The target is an RNA polymerase sigma-70 region 2 domain-containing protein from an unclassified Streptomyces.

Target sequence: MSSLTPDHAEARAQLELVFSKTYDLVLLTLTRLTAGDHAKAADLAEKVFVAAGHEYAHRTPGQWATWLRKTAGRVYDEDFLESCGVQP

Starting nanobody, numbered sequentially rather than by an antibody scheme: QVQLVESGGGLVQSGDSLRLSCTASGRITRFQKMGWYRQAPGKRRELVADILIAGVAYYADSVKGRFTISRDNTKDTVYLQMNSLKPEDTAVYYCNALSFRTREDYWGKGTQVTVSS

Backbone model:
Amino acid sequence: MSSLTPDHAEARAQLELVFSKTYDLVLLTLTRLTAGDHAKAADLAEKVFVAAGHEYAHRTPGQWATWLRKTAGRVYDEDFLESCGVQP
Amino acid sequence: QVQLVESGGGLVQSGDSLRLSCTASGRITRFQKMGWYRQAPGKRRELVADILIAGVAYYADSVKGRFTISRDNTKDTVYLQMNSLKPEDTAVYYCNALSFRTREDYWGKGTQVTVSS
């Protein structure tokens, strides 16, 4: 089990801040895409922020908002296709 | 509104393992992070571990390599797997969740973990 290093801890703290600042944007985007299905939008938002965890050590703060919006679109598209019986 | 209920505490011997669970009465996807604090008698409450919604965990130095935090959104539950328990781990363990928008903390009532030598 690896320990947090100072750089890793700083990157995680930065990610926490980005998440709190961008949550409303991501949720709004997904709420629009899901036609007001707030429960579905919240579930998809989790997938968006989980995906961000794979990137957190390698991105600067300025890149996150654009990336998160694009990722919300991709996550929604994948979920929609699955709900229609289409698999990747 | 959201209630957090801990379970899985108990009395064990040094070297044993326990798994704590914290189940929310609502969706845990509304929280930026969830985690575990502990408080031994006469001591301040201290962070043990937490996990972001993104799955990125943090561990206090005293538990690194022994404890593992995880989450299961389908059950609205966060787990703390505690291995190689020591008497020093004896405490009441509290679940905590931090809301995204309001930044309000939610707390469970705690579950007792007692590790005998």
């Amino acid at each position: 089990m690896s320990s947090l290093t100072p750089d890793h801890a700083e990157a995680r703290a930065q990610l926490e801040l980005v998440f709190s600042k961008t949550y409303d944007l991501v949720l709004l985007t997904l709420t629009r895409l899901t036609a007001g299905d707030h429960a579905k939008a919240a579930d998809l938002a989790e997938k968006v922020f989980v995906a961000a965890g794979h990137e957190y050590a390698h991105r600067t703060p300025g890149q996150w908002a654009t990336w998160l919006r694009k990722t919300a679109g991709r996550v929604y598209d994948e979920d929609f296709l699955e709900s229609c019986g289409v698999q990747p | 509104q959201v209630q957090l209920v801990e379970s899985g505490g108990g009395l064990v011997q040094s070297g044993d393992s326990l798994r704590l669970s914290c189940t929310a009465s609502g969706r845990i996807t509304r929280f930026q992070k969830m985690g575990w604090y502990r408080q031994a008698p006469g001591k301040r409450r201290e962070l043990v571990a937490d996990i972001l919604i993104a799955g990125v965990a943090y561990y206090a130095d005293s538990v690194k390599g022994r404890f593992t935090i995880s989450r299961d959104n389908t059950k609205d539950t966060v787990y703390l797997q505690m291995n190689s328990l020591k008497p020093e781990d004896t405490a009441v363990y509290y679940c905590n969740a931090l809301s995204f928008r309001t930044r309000e903390d939610y707390w469970g009532k705690g579950t007792q973990v007692t590790v005998s030598s």

Binding was never measured, and every structure and effect described here is a computed prediction.

Introduced into the starting design, Gln32→Arg + Tyr58→Glu leaves predicted binding about the same. In CDR1, Gln32 only grazes target Glu16 and Ser20, whereas arginine forms a salt bridge with Glu16 and lies against Phe19. In CDR2, glutamate turns the faint contact of Tyr58 with target Arg12 into a salt bridge and also reaches target Leu4. The binder's Lys33 and Asp50 already pair with Glu16 and Arg12, respectively, so second partners may add little. Neither substitution is kept.

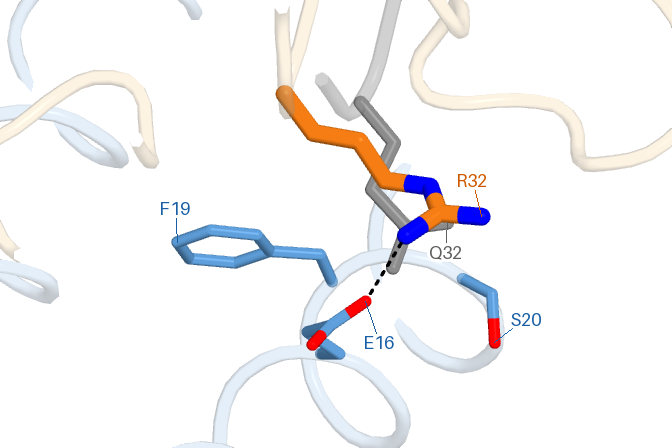
Gln32→Arg with target Glu16, Phe19 and Ser20; close-ups show the old side chain in gray, the new in orange and target residues in blue. Dashes in these pictures mark polar contacts in a single prediction; some don't hold up in repeat predictions, and the text doesn't count them.

In this binder, Asp50→Trp sharply reduces predicted binding. Asp50, in CDR2, forms a salt bridge with target Arg12, and the mutant cannot be placed reliably on the target. Tryptophan removes the charge and adds a bulky ring, either of which could account for the loss. Asp50 stays.

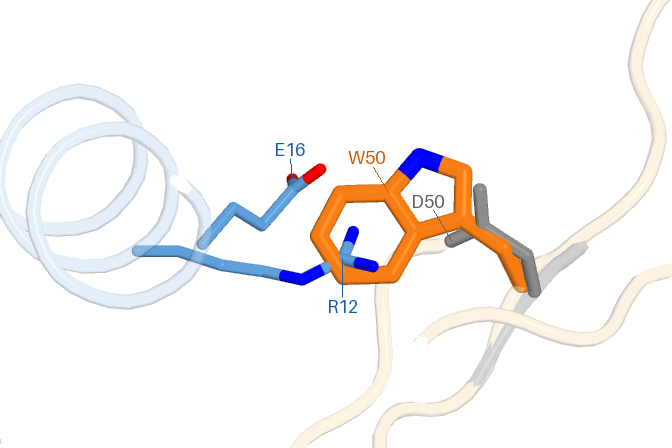
Asp50→Trp, laid onto the earlier design's pose, with target Arg12 and Glu16.

Following Asp50→Thr + Ile53→Pro, the nanobody is expected to bind much more weakly. No dependable binding mode emerges. Threonine is small but, like tryptophan, cannot supply the salt bridge to target Arg12. Proline replaces a side chain that rests against target Phe19 and Glu46, and it constrains the CDR2 backbone. The result fits a need for charge at position 50, although proline could be responsible too. Both are discarded.

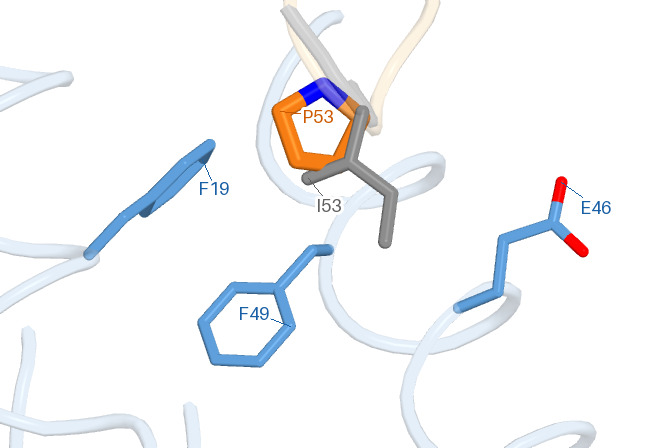
Ile53→Pro, laid onto the earlier design's pose, with target Phe19, Glu46 and Phe49.

With Val56→Leu, modelled affinity is neither appreciably raised nor lowered. The CDR2 valine contacts target Arg12 and Tyr56. Leucine instead lies along target His8, Ala11 and Arg12, with a backbone hydrogen bond to Arg12. The longer side chain seems to trade one patch of surface for another, and the starting sequence remains the working design.

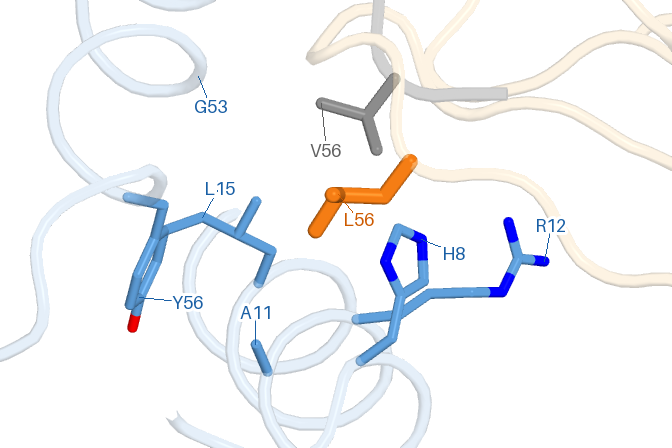
Val56→Leu with target His8, Ala11, Arg12, Leu15, Gly53 and Tyr56.

The Tyr58→Asn mutant, modelled in complex with the target, is seemingly no different as a binder. Asparagine, like tyrosine, only brushes target Arg12, which suggests that the aromatic ring contributes little. Elsewhere, the binder's Gln32, Ile53 and Ala54 gain contacts with target Phe19, Val50 and Gly53, respectively, without evident benefit. Tyr58 is retained.

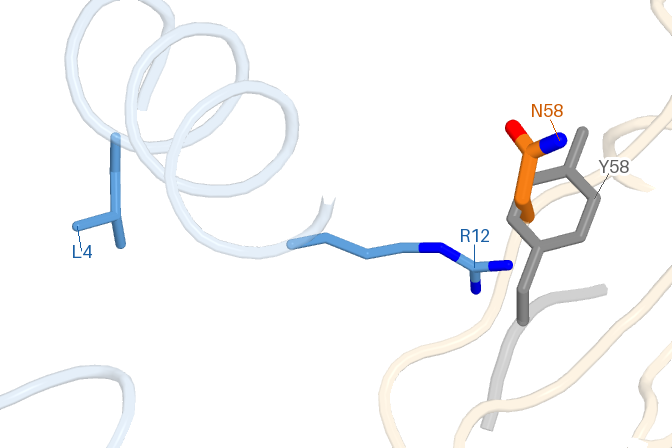
Tyr58→Asn with target Leu4 and Arg12.

Swapped into the working design, Gln32→Glu does little to alter computed binding. Glutamate touches target Phe19 but places a negative charge beside target Glu16. Neither this potential repulsion nor the salt bridge in the earlier arginine-containing mutant shifts the outcome, so charge at position 32 appears to matter little. The substitution is not adopted.

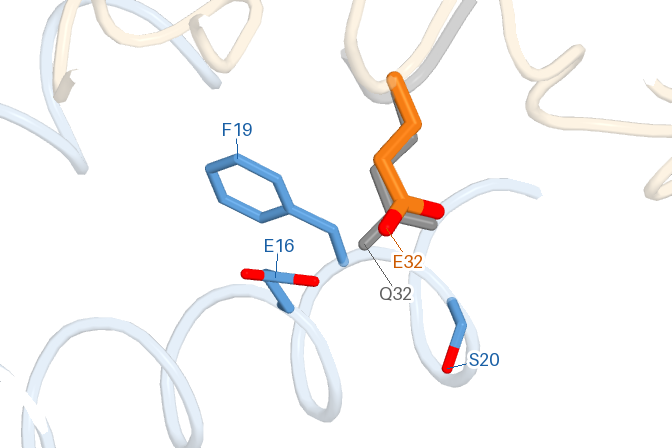
Gln32→Glu with target Glu16, Phe19 and Ser20.

In this binder, Lys33→Tyr reduces predicted binding. The CDR1 lysine lies against target Glu16 and forms a salt bridge with it, despite sitting near the positive Arg12. With tyrosine, the position of the nanobody on the target becomes uncertain. The bridge probably outweighs the nearby repulsion, although the ring may also fit poorly. Lys33 stays.

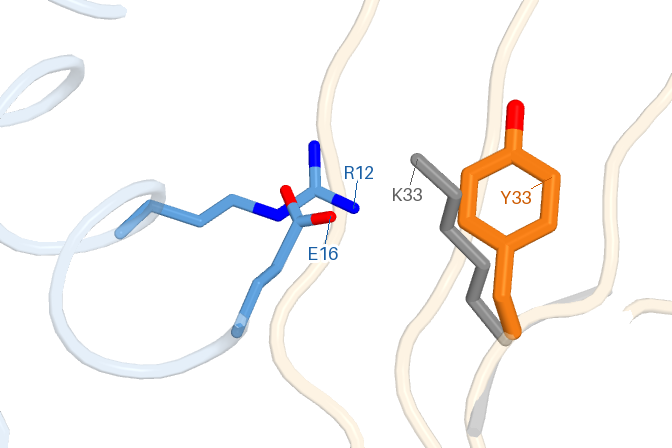
Lys33→Tyr, laid onto the earlier design's pose, with target Arg12 and Glu16.

Following Ile53→Val, the nanobody is predicted to bind more strongly. Isoleucine contacts target Phe19 and Glu46, while valine, one carbon smaller, sits against Phe19 and Phe49. The binder's Gln32 also comes into contact with Phe19. A compact hydrophobic side chain may let CDR2 settle more closely against the two aromatic rings. This mutant becomes the working design.

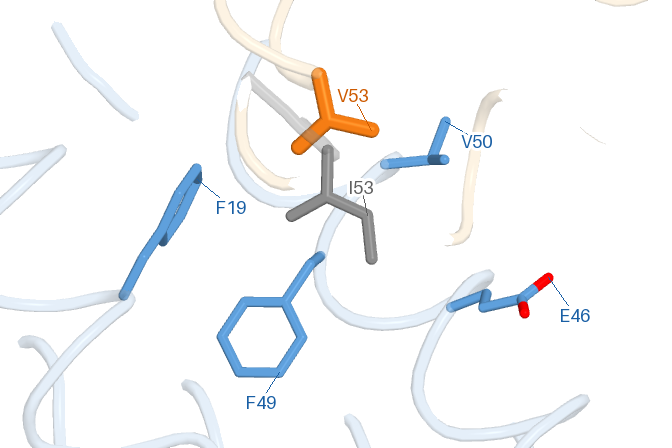
Ile53→Val with target Phe19, Glu46, Phe49 and Val50.

With Val56→Leu + Asp105→Asn, expected affinity rises above that of the working design. Leucine again gives up target Tyr56, now covering His8, Ala11, Arg12 and Leu15 while keeping the backbone hydrogen bond to Arg12. The backbone of binder Ala57 gains a hydrogen bond to target His8, and Val53 loses its contact with Phe49. Position 105, in CDR3, has no lasting contact with the target as either residue.

Leu56 alone made little difference in the Ile53 background. The gain could therefore reflect leucine acting with Val53, an indirect effect of removing a negative charge at position 105, or both. The two substitutions are carried forward together.

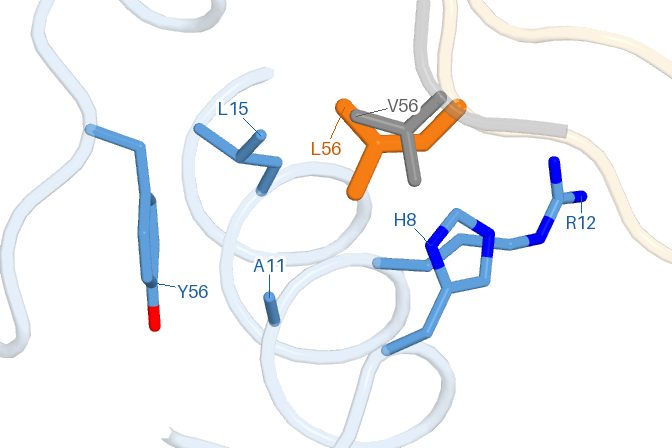
Val56→Leu with target His8, Ala11, Arg12, Leu15 and Tyr56.

The Lys33→Tyr + Leu52→Val mutant appears in the model to be a far weaker binder. Its placement on the target is unresolved. Tyrosine again removes the salt bridge to target Glu16, and valine shortens a CDR2 side chain that spans target Arg12, Glu16 and Phe19. Tyr33 was already unfavorable alone. Reduced hydrophobic coverage at position 52 may add to the damage, but that substitution is not isolated. Neither is kept.

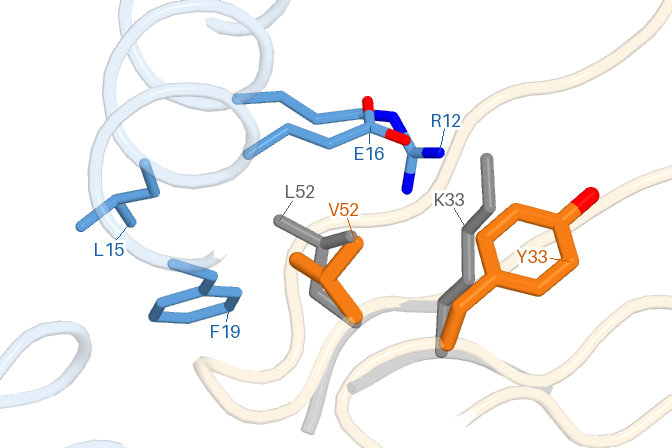
Lys33→Tyr + Leu52→Val, laid onto the earlier design's pose, with target Arg12, Leu15, Glu16 and Phe19.

Swapped into the working design, Thr29→His + Arg101→Tyr boosts predicted binding. Thr29, in CDR1, touches target Glu46 and hydrogen-bonds to it, whereas histidine makes no persistent contact. At position 101, in CDR3, arginine and tyrosine both merely skim target Tyr23. The binder shifts on the target, however: its Arg27 loses a salt bridge to Glu46, while its Arg30 comes to rest against Ala42 and bridges to both Asp43 and Glu46. The benefit plausibly comes from this better engagement of the acidic patch. Both substitutions enter the working design.

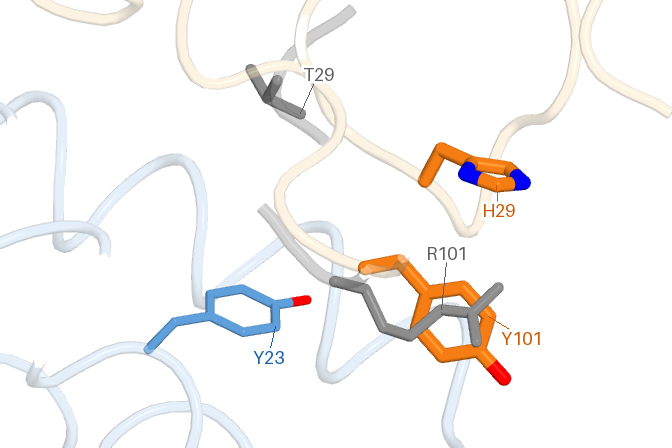
Thr29→His + Arg101→Tyr with target Tyr23, the old binder laid onto the new pose.

In this binder, Tyr58→Glu + Tyr101→Arg has little effect on computed binding. Tyr58 now lies against target Arg12, and glutamate preserves that contact while adding a salt bridge. The restored Arg101 remains marginal to target Tyr23. Unless the two effects cancel, this suggests that Tyr101 contributed little to the preceding gain. The working design is unchanged.

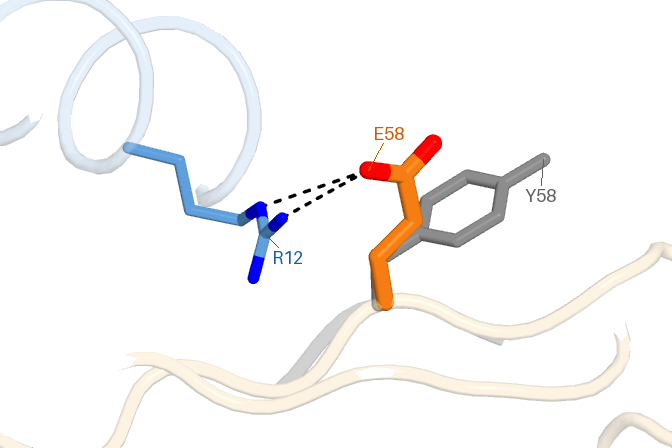
Tyr58→Glu with target Arg12.

Following Val53→Ile + Leu56→Asp, the modelled complex is weaker. Isoleucine keeps valine's current contacts with target Phe19, Glu46 and Phe49 and adds Val50. Aspartate touches only target Arg12, forming no salt bridge and losing His8, Leu15 and the backbone hydrogen bond. The hydrogen bond from binder Ala57 to His8 also disappears, as does the contact of binder Leu52 with Phe19. A short, charged side chain probably suits leucine's partly hydrophobic site poorly, but isoleucine was also less favorable than valine earlier, so both may contribute. Val53 and Leu56 stay.

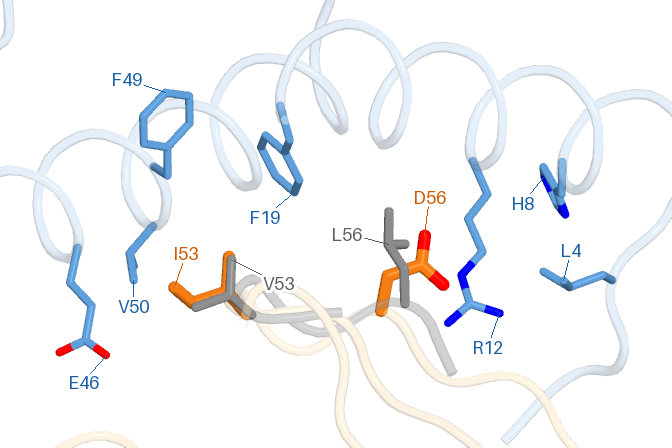
Val53→Ile + Leu56→Asp with target Leu4, His8, Arg12, Phe19, Glu46, Phe49 and Val50.

With His29→Thr + Tyr58→Glu, predicted affinity is lowered. Threonine regains its hydrogen bond to target Glu46 and touches Val50, and binder Arg27 bridges to Glu46 again. Binder Arg30, however, loses its hold on target Ala42, Asp43 and Glu46. Glu58 forms its usual salt bridge with target Arg12, which evidently does not compensate. The mutant is set aside.

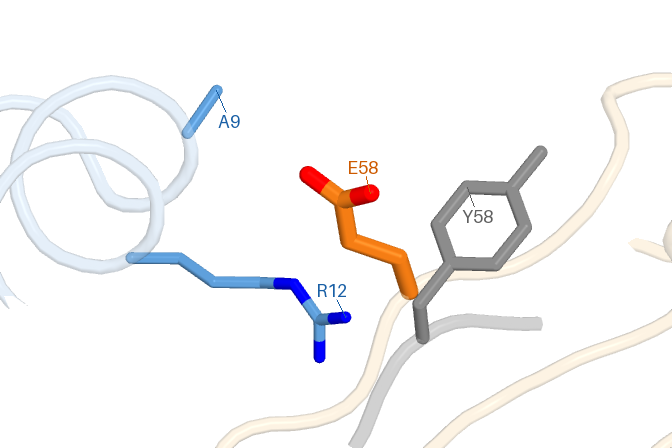
Tyr58→Glu with target Ala9 and Arg12.

The His29→Thr single mutant is likewise a weaker binder in the model. Thr29 and Arg27 again engage target Glu46, and Arg30 again loses the same contacts. This isolates position 29: histidine is preferred even though threonine is the one that binds to the target directly. The likely reason is that histidine favors an arrangement in which Arg30 reaches both acidic residues. His29 is retained.

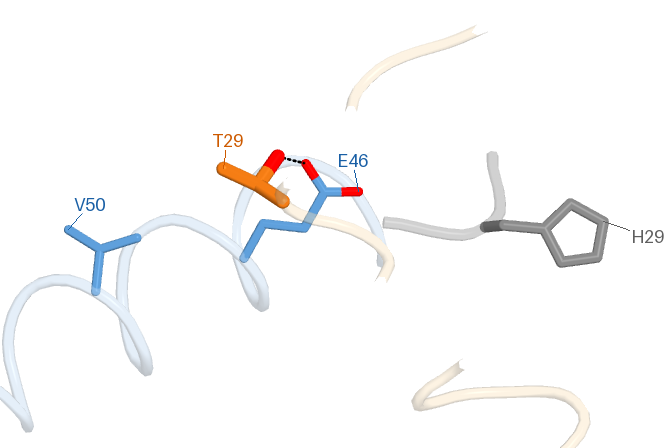
His29→Thr with target Glu46 and Val50, the old binder laid onto the new pose.

Swapped into the working design, Ala57→Tyr + Tyr58→Glu leaves expected binding essentially unaltered. Tyr57 reaches target Leu4 and keeps the hydrogen bond to His8, which is made by the backbone and so needs no particular side chain. Glu58 exchanges tyrosine's surface contact with target Arg12 for a salt bridge. These contacts seem to offer no net advantage, and neither substitution is adopted.

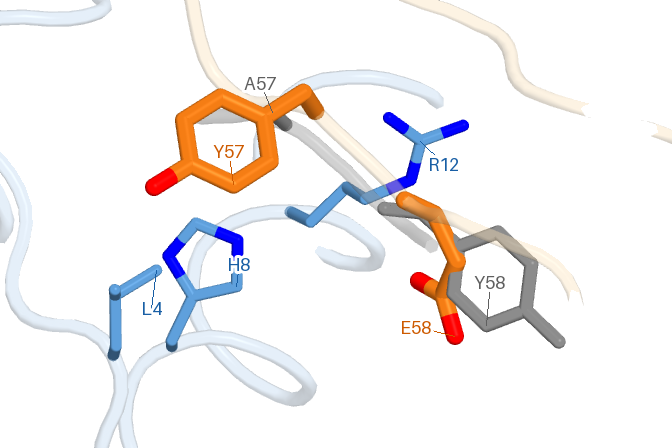
Ala57→Tyr + Tyr58→Glu with target Leu4, His8 and Arg12.

The best design overall carries Thr29→His + Ile53→Val + Val56→Leu + Arg101→Tyr + Asp105→Asn. It is predicted to bind far better than the starting nanobody, although confidence in its modelled interface is only moderate.

Final sequence: QVQLVESGGGLVQSGDSLRLSCTASGRIHRFQKMGWYRQAPGKRRELVADILVAGLAYYADSVKGRFTISRDNTKDTVYLQMNSLKPEDTAVYYCNALSFYTRENYWGKGTQVTVSS

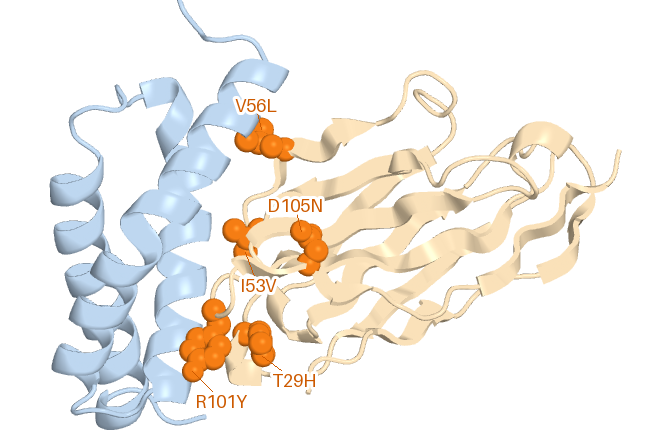
The final complex, with the target in pale blue, the binder in pale orange and the side chains that differ from the start as orange spheres.

The predictions favor a binder that covers the hydrophobic face of the target's helices and pairs with the charges around it. On that face, they favor a compact valine at binder position 53, against target Phe19 and Phe49, and accommodate leucine at position 56, along His8, Arg12 and Leu15. Binder Leu52 and Phe100 also cover Phe19, although neither was varied alone. Among the charges, they favor an acidic residue at position 50 for target Arg12, a basic one at position 33 for Glu16, and Arg30 facing Asp43 and Glu46, apparently helped by His29. Binder Arg27 and Arg103 add untested salt bridges to target Asp43 and Asp24, respectively.

Positions 32, 57, 58 and 101 appear tolerant of the residues tried, and extra salt bridges from 32 or 58 bring no evident predicted gain. The models argue against replacing Asp50 or Lys33 with aromatic residues and against threonine at position 29. Less directly, since these appeared only in double mutants, they also disfavor threonine at 50, valine at 52, proline at 53 and aspartate at 56.